The binder covers a largely hydrophobic stretch of ATP synthase subunit delta from Gammaproteobacteria, made up of short helices and the loops between them. Alanine, valine and leucine side chains line much of this surface, alongside a glutamate and a loop arginine. The binder is a 78-residue miniprotein that meets it with its first two helices and their connecting loop.

Target sequence: MAELQTLARPYAKAVFQLARDSGSLKEWSARLAAIAAAVQVPETAALIGHPRVTRQMLSDALAQSLGGSIGTEGQGLARLLAENGRLKLAPQIAEQFEALRAEAESRVDVEITSASEVHDAQRSALGAAIGQRLHRQVAIEWKTDESLIAGAVVRAGDLVIDGSVSGELARMKSALAG

Starting binder sequence: MDEKFRKLFRFLLKKFDEFDNDDPEVLQKLVPIMIRLRFFYLEVLASGKDFSLEKFDEELEKFKEEFLRIFRKYSKRS

Backbone model:
């Protein structure tokens, strides 16, 4: 219901951030799917909600279910959910994770404006670095603007990374003042 | 395979529900077996098309016997 989706959102966002930062989106998709599948069968749900089964019993049982499809990292999430009484949210967490992943994997247009011409080797290196940092497929348009003193400005949707001399001087001025 | 898994799981859950010992430390010995059984079946599903029915049946029987061994050992019936 709407309540389950609301409660699931912080977990989905936290796992998504972890997966994006470590480059493991595909692995975490599989882990979340496995945890969600484990709890969706009515008989398993009955065990998880059983009056005689405590949160600690579930956490300890999950610790004994090492490896396999969910791995150590997935086990850790499942245990955290169990300890917080949130294991039943796993299907909603998985669903929201996939929505976040789909959005992140959409292509993004990147404009790079540099003070001087960027040659093919540097273009390749910068393109790879930007794609890796954003975890997205990028389409790069290269521009030269000699009015920049040096460096480059990277624009990717709402994100602007100003690596120009003007930007570095502003950051140095702020750091020295504070 | 799904029908056999669900039948065994329901059987174990019924035994767990009927179990005449409320000691949390004893109950903690039974719950992991059922959780491991569920994850075993998920790995069977993930293995693809050629998982052996004979091997599946053997593993289900191992889970059942492990559960019943503890059930009998700690039952107040004696």
């Amino acid at each position: 219901m709407a309540e389950l989706q609301t409660l699931a959102r912080p977990y989905a966002k936290a796992v998504f951030q972890l997966a994006r930062d470590s480059g493991s989106l595909k692995e975490w998709s599989a882990r979340l799917a496995a945890i969600a599948a484990a709890v969706q069968v009515p008989e398993t749900a009955a065990l998880i909600g059983h009056p005689r089964v405590t949160r600690q019993m579930l956490s300890d049982a999950l610790a004994q279910s090492l490896g396999g499809s969910i791995g150590t990292e997935g086990q850790g999430l499942a245990r955290l959910l169990a300890e917080n009484g949130r294991l039943k949210l796993a299907p909603q967490i998985a669903e929201q994770f996939e929505a976040l992943r789909a959005e992140a994997e959409s292509r993004v247009d990147v404009e790079i404006t540099s003070a001087s011409e960027v040659h093919d080797a540097q273009r390749s290196a910068l393109g790879a670095a930007i794609g890796q940092r954003l975890h997205r497929q990028v389409a790069i348009e290269w521009k030269t603007d000699e009015s920049l003193i040096a460096g480059a400005v990277v624009r990717a949707g709402d994100l602007v990374i100003d690596g120009s001399v003007s930007g570095e001087l502003a950051r140095m001025k702020s750091a020295l003042a504070g | 395979m799904d029908e056999k898994f669900r039948k065994l799981f329901r059987f174990l859950l019924k035994k767990f529900d009927e179990f005449d010992n409320d000691d949390p430390e004893v109950l903690q010995k039974l719950v992991p077996i059922m959780i491991r059984l569920r994850f075993f079946y998920l790995e069977v599903l993930a293995s693809g098309k050629d998982f052996s029915l004979e091997k599946f049946d053997e593993e289900l029987e191992k889970f059942k016997e492990e559960f019943l061994r503890i059930f009998r050992k700690y039952s107040k019936r004696s």

All structures and binding effects here come from computation, and none has been measured. Each mutant is compared with the baseline, the best design up to that point.

## Mutant 1: R38I

Binder Arg38, in helix 2, hydrogen-bonds to the backbone of target Ala37 and Ala38 and rests against Ala38 and Val41. What does R38I do?

Result: Computed binding goes up, and R38I joins the baseline. Ile38 gives up the hydrogen bonds and lies against target Ala38 and Thr44, while several helix 1 contacts shift. A compact hydrophobic side chain probably suits this uncharged patch better than a long, charged one.

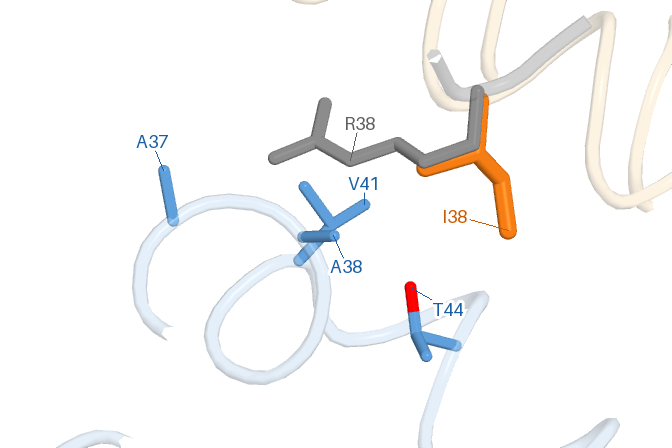
R38I beside target Ala37, Ala38, Val41 and Thr44, with the old side chain gray, the new one orange and target residues blue. Here and below, any dashes link polar atoms that lie close in one sampled model; the text counts only contacts that most of the models share.

## Mutant 2: F9I

In helix 1, binder Phe9 touches target Glu43 and Leu47. Does replacing its ring through F9I matter?

Result: Predicted binding holds steady, so Phe9 stays. Ile9 reaches target Glu43 but not Leu47, which suggests that the ring's extra reach contributes little.

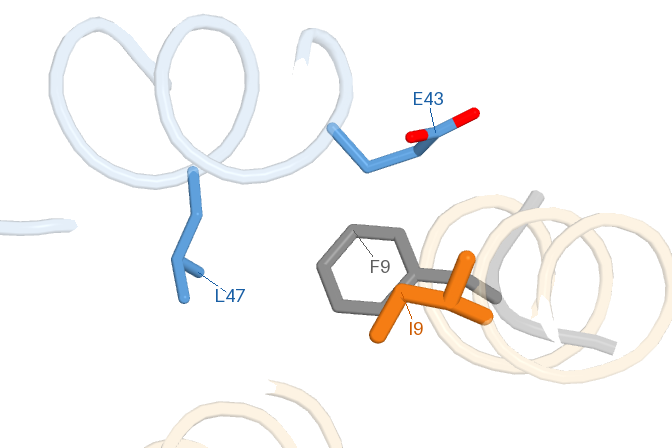
F9I with target Glu43 and Leu47.

## Mutant 3: L42E

Binder Leu42, in helix 2, sits against target Ala37 and Ala38. What happens when L42E puts a charge there?

Result: There is no clear predicted gain or loss, and the baseline keeps Leu42. Glu42 touches the same alanines, perhaps with its carbon stem while its charge stays in water.

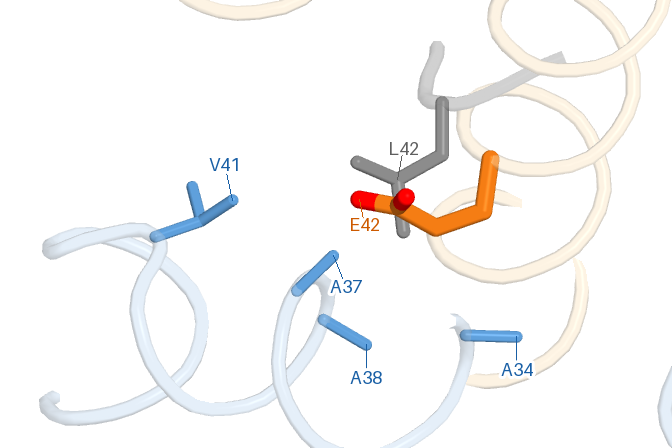
L42E near target Ala34, Ala37, Ala38 and Val41.

## Mutant 4: L27A and V31I

In binder helix 2, Leu27 contacts target Arg52 and Met57, while Val31 only grazes target Val53, Met57 and Ala61. How do L27A and V31I fare together?

Result: Computed binding is about the same, and neither substitution is kept. Ile31 settles against the residues that valine grazed. Ala27 retains only target Met57, and binder Asp22 loses its salt bridge to target Arg52. The effects may cancel, or each may be small.

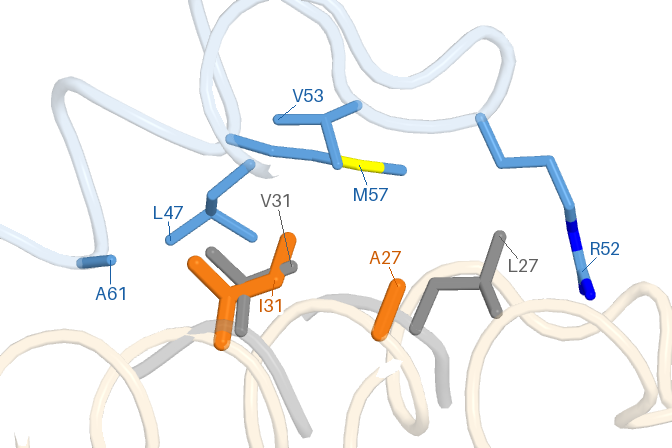
L27A and V31I among target Leu47, Arg52, Val53, Met57 and Ala61.

## Mutant 5: F19Q

Phe19, in the binder's loop, makes a backbone hydrogen bond to target Arg52. What follows from the polar substitution F19Q?

Result: The mutant matches the baseline in predicted binding and is set aside. Gln19 makes the same bond, as is plausible for a contact that uses the main chain.

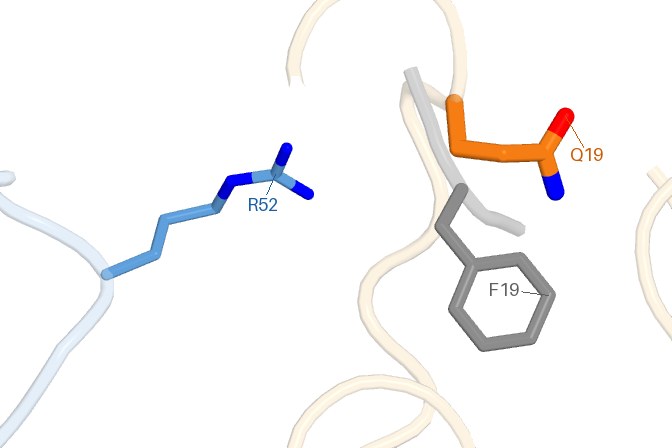
F19Q next to target Arg52.

## Mutant 6: L27A

Binder Leu27 leans on target Arg52 and Met57. What does L27A do by itself?

Result: Computed binding stays level, and Leu27 remains. Ala27 again touches only target Met57. Leucine's bulk thus appears dispensable, and V31I probably has little loss to offset in the paired mutant.

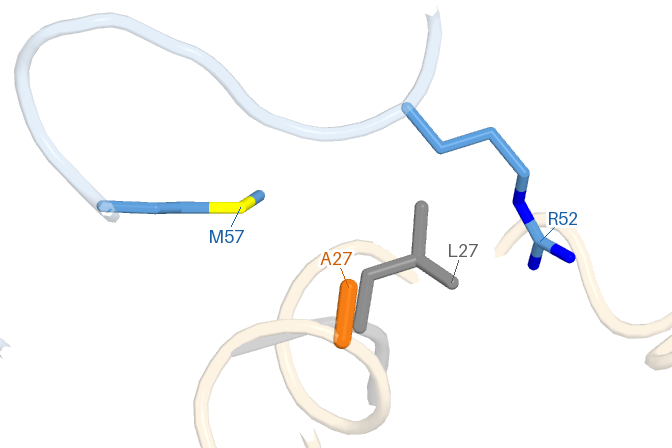
L27A with target Arg52 and Met57.

## Mutant 7: D2E

Binder Asp2, at the start of helix 1, has no lasting contact with the target. Does lengthening it through D2E make a difference?

Result: This is a predicted gain, and D2E is carried forward. Glu2 has no lasting contact either. Elsewhere, binder Val31 meets target Val53 and binder Ile38 meets target Glu43, while binder Arg10 loses its salt bridge to that glutamate. The contacts offer no clear explanation.

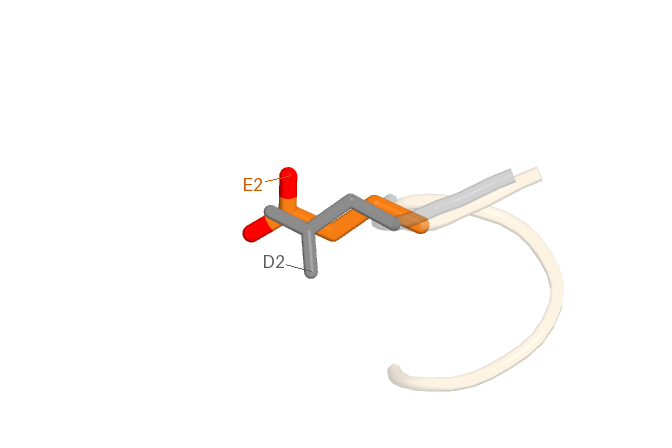
D2E, with no target residue near enough to draw.

## Mutant 8: I35E

Binder Ile35, in helix 2, nestles against target Leu47, Ala61 and Leu62. How does the design respond to I35E?

Result: Computed binding goes down sharply, so Ile35 stays. Glu35 has the same neighbours. The likely cost is pulling a carboxylate out of water and into a nonpolar site with nothing to balance its charge.

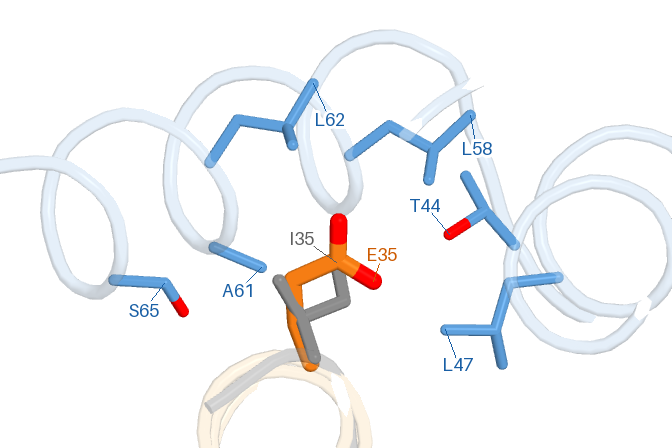
I35E amid target Thr44, Leu47, Leu58, Ala61, Leu62 and Ser65.

## Mutant 9: F39I

One turn along helix 2, binder Phe39 spans target Ala38, Leu62, Ser65 and Leu66. What comes of F39I?

Result: A predicted gain brings F39I into the baseline. Ile39 touches just target Ser65 and Leu66, so added contact is not the reason. The smaller side chain may fit more comfortably while remaining hydrophobic.

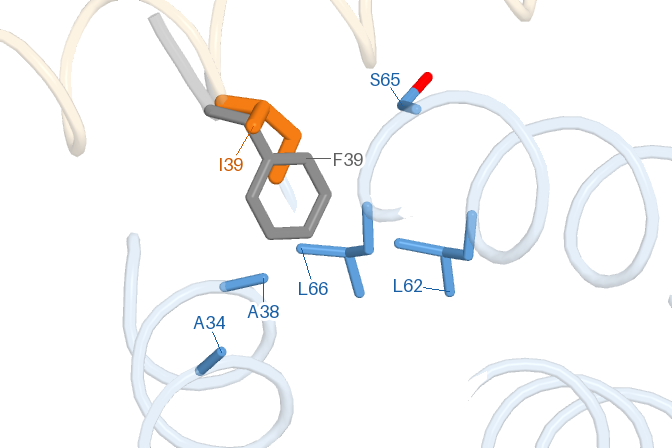
F39I near target Ala34, Ala38, Leu62, Ser65 and Leu66.

## Mutant 10: I35F

Binder Ile35 still faces target Leu47, Ala61 and Leu62. What if I35F places an aromatic ring there?

Result: Predicted binding is essentially unchanged, and the baseline stands. Phe35 keeps those contacts and extends to target Thr44 and Leu58, while binder Arg36 gains a backbone hydrogen bond to target Ser65. The site seems to have room for a ring, though filling it brings no evident benefit here.

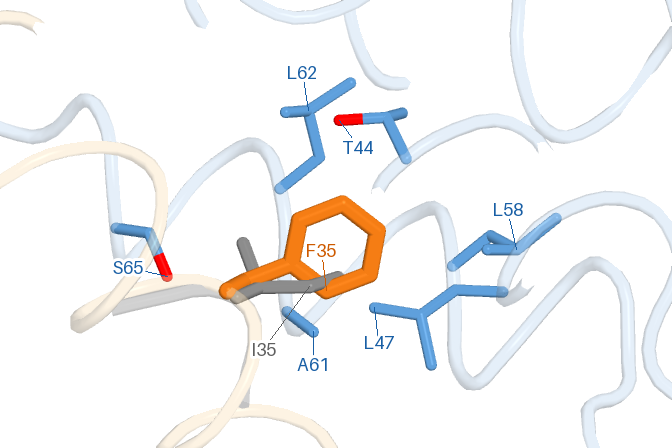
I35F amid target Thr44, Leu47, Leu58, Ala61, Leu62 and Ser65.

## Mutant 11: I39R

Binder Ile39 rests on target Ser65 and Leu66. What is the effect of I39R?

Result: The predicted loss is large, and Ile39 is retained. Arg39 hydrogen-bonds to the backbone of target Ser65 and still touches Leu66, while binder Gln28 loses its hydrogen bond to target Asp60. The new bond probably cannot repay the cost of setting a flexible, charged side chain on a hydrophobic patch.

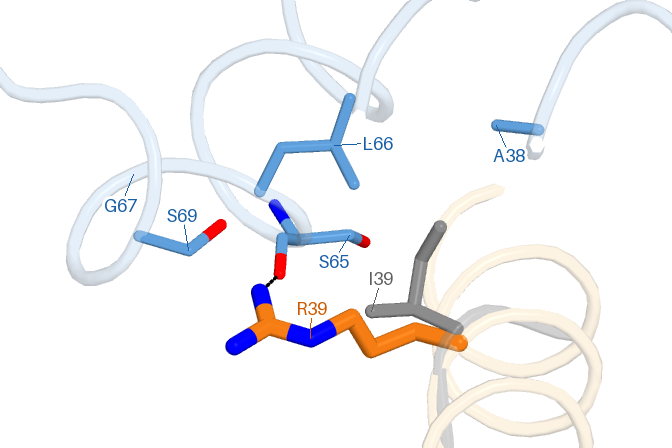
I39R beside target Ala38, Ser65, Leu66, Gly67 and Ser69.

## Mutant 12: Q28G

Binder Gln28, early in helix 2, touches target Met57 and hydrogen-bonds to Asp60. What happens when Q28G removes its side chain?

Result: Computed binding hardly moves, and Gln28 stays. Gly28 merely brushes target Met57. The lost hydrogen bond may be worth little because water can take its place.

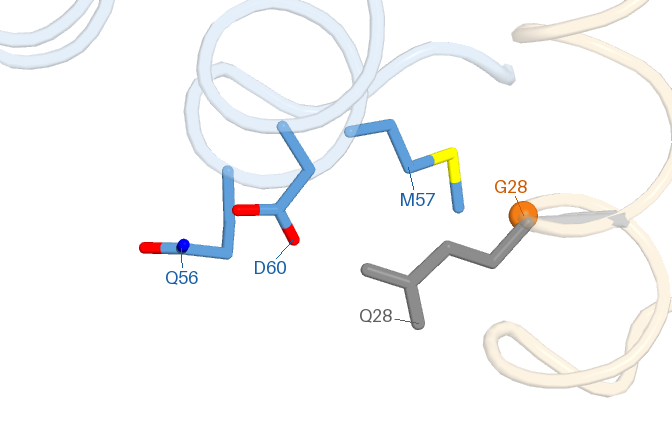
Q28G with target Gln56, Met57 and Asp60.

## Mutant 13: R6G and N21D

Binder Arg6, in helix 1, lies against target Glu43 and forms a salt bridge with it. Binder Asn21, in the loop, makes a backbone hydrogen bond to target Arg52. What do R6G and N21D do together?

Result: Computed binding goes down, and both are dropped. Asp21 preserves the backbone bond, but Gly6 scarcely reaches target Glu43. Losing the salt bridge and loosening the helix with glycine are plausible causes, although the two substitutions cannot be separated.

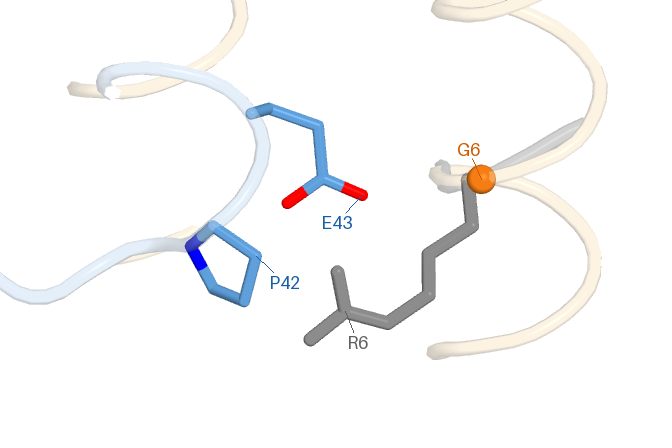
R6G beside target Pro42 and Glu43.

## Mutant 14: L13T

Binder Leu13, in helix 1, only skims target Ala46, Leu47 and His50. Does L13T change anything?

Result: It brings a predicted loss, so Leu13 remains. Thr13 makes no stable target contact, and binder Asp17 loses its backbone hydrogen bond to target Arg52. Leucine may help position helix 1, a job less suited to threonine, which is polar and a poorer helix former.

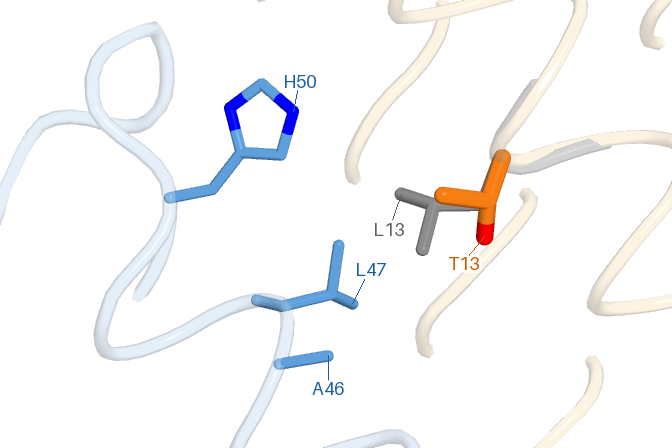
L13T near target Ala46, Leu47 and His50.

## Mutant 15: P32N and I35F

In binder helix 2, Pro32 touches target Ala61, and Ile35 touches target Leu47, Ala61 and Leu62. How does P32N combine with I35F?

Result: Computed binding goes up, and both enter the baseline. Asn32 stays against target Ala61 and adds a hydrogen bond to Gln64, while Phe35 again extends to target Thr44 and Leu58. Binder Gln28 now bonds to the backbone of target Met57 instead of to Asp60. Since I35F alone is neutral, P32N appears to make the difference, by itself or with the ring's help. Its new bond or the removal of a helical proline could be responsible.

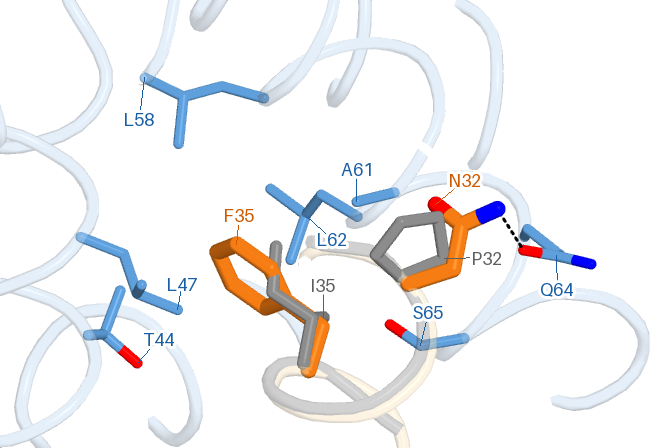
P32N and I35F with target Thr44, Leu47, Leu58, Ala61, Leu62, Gln64 and Ser65.

## Mutant 16: L42F

Binder Leu42 now contacts target Ala37, Ala38 and Val41. What does enlarging it through L42F do?

Result: Computed binding goes down steeply, and Leu42 is kept. Phe42 touches only target Val41, which binder Ile38 no longer reaches. The rigid ring probably cannot lie against the alanines as leucine and glutamate do.

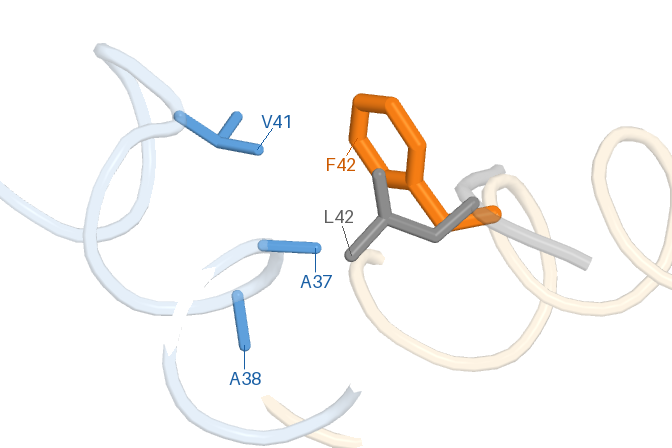
L42F beside target Ala37, Ala38 and Val41.

## What does this target want from a binder?

The best design is mutant 15, which carries D2E, P32N, I35F, R38I and F39I. It shows a large predicted gain over the start, and its interface is modelled with confidence.

Final binder sequence: MEEKFRKLFRFLLKKFDEFDNDDPEVLQKLVNIMFRLIIFYLEVLASGKDFSLEKFDEELEKFKEEFLRIFRKYSKRS

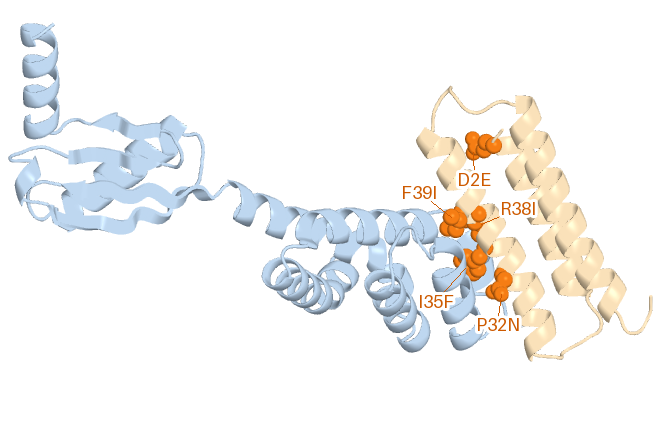
The final complex, with the target pale blue, the binder pale orange and side chains that differ from the start as orange spheres.

The predictions favor a hydrophobic face on binder helix 2. Position 35 takes isoleucine or phenylalanine against target Leu47, Ala61 and Leu62. Isoleucine is preferred at binder positions 38 and 39, and leucine fits at 42, where glutamate is also tolerated. Binder Asn32, paired with Phe35, adds a hydrogen bond to target Gln64.

Around that face, the favored design keeps binder Arg6 paired with target Glu43 and leucine at position 13. It holds target Arg52 through backbone bonds from binder Phe16, Phe19 and Asn21 and a salt bridge from Asp22. Binder Glu2 is favored for unclear reasons, while positions 9, 19, 27, 28 and 31 tolerate the substitutions tried.

The predictions argue against glutamate at binder position 35, arginine at 39, phenylalanine at 42, threonine at 13, and R6G combined with N21D. On this surface, a side chain's size and polarity appear to matter more than simply adding contacts.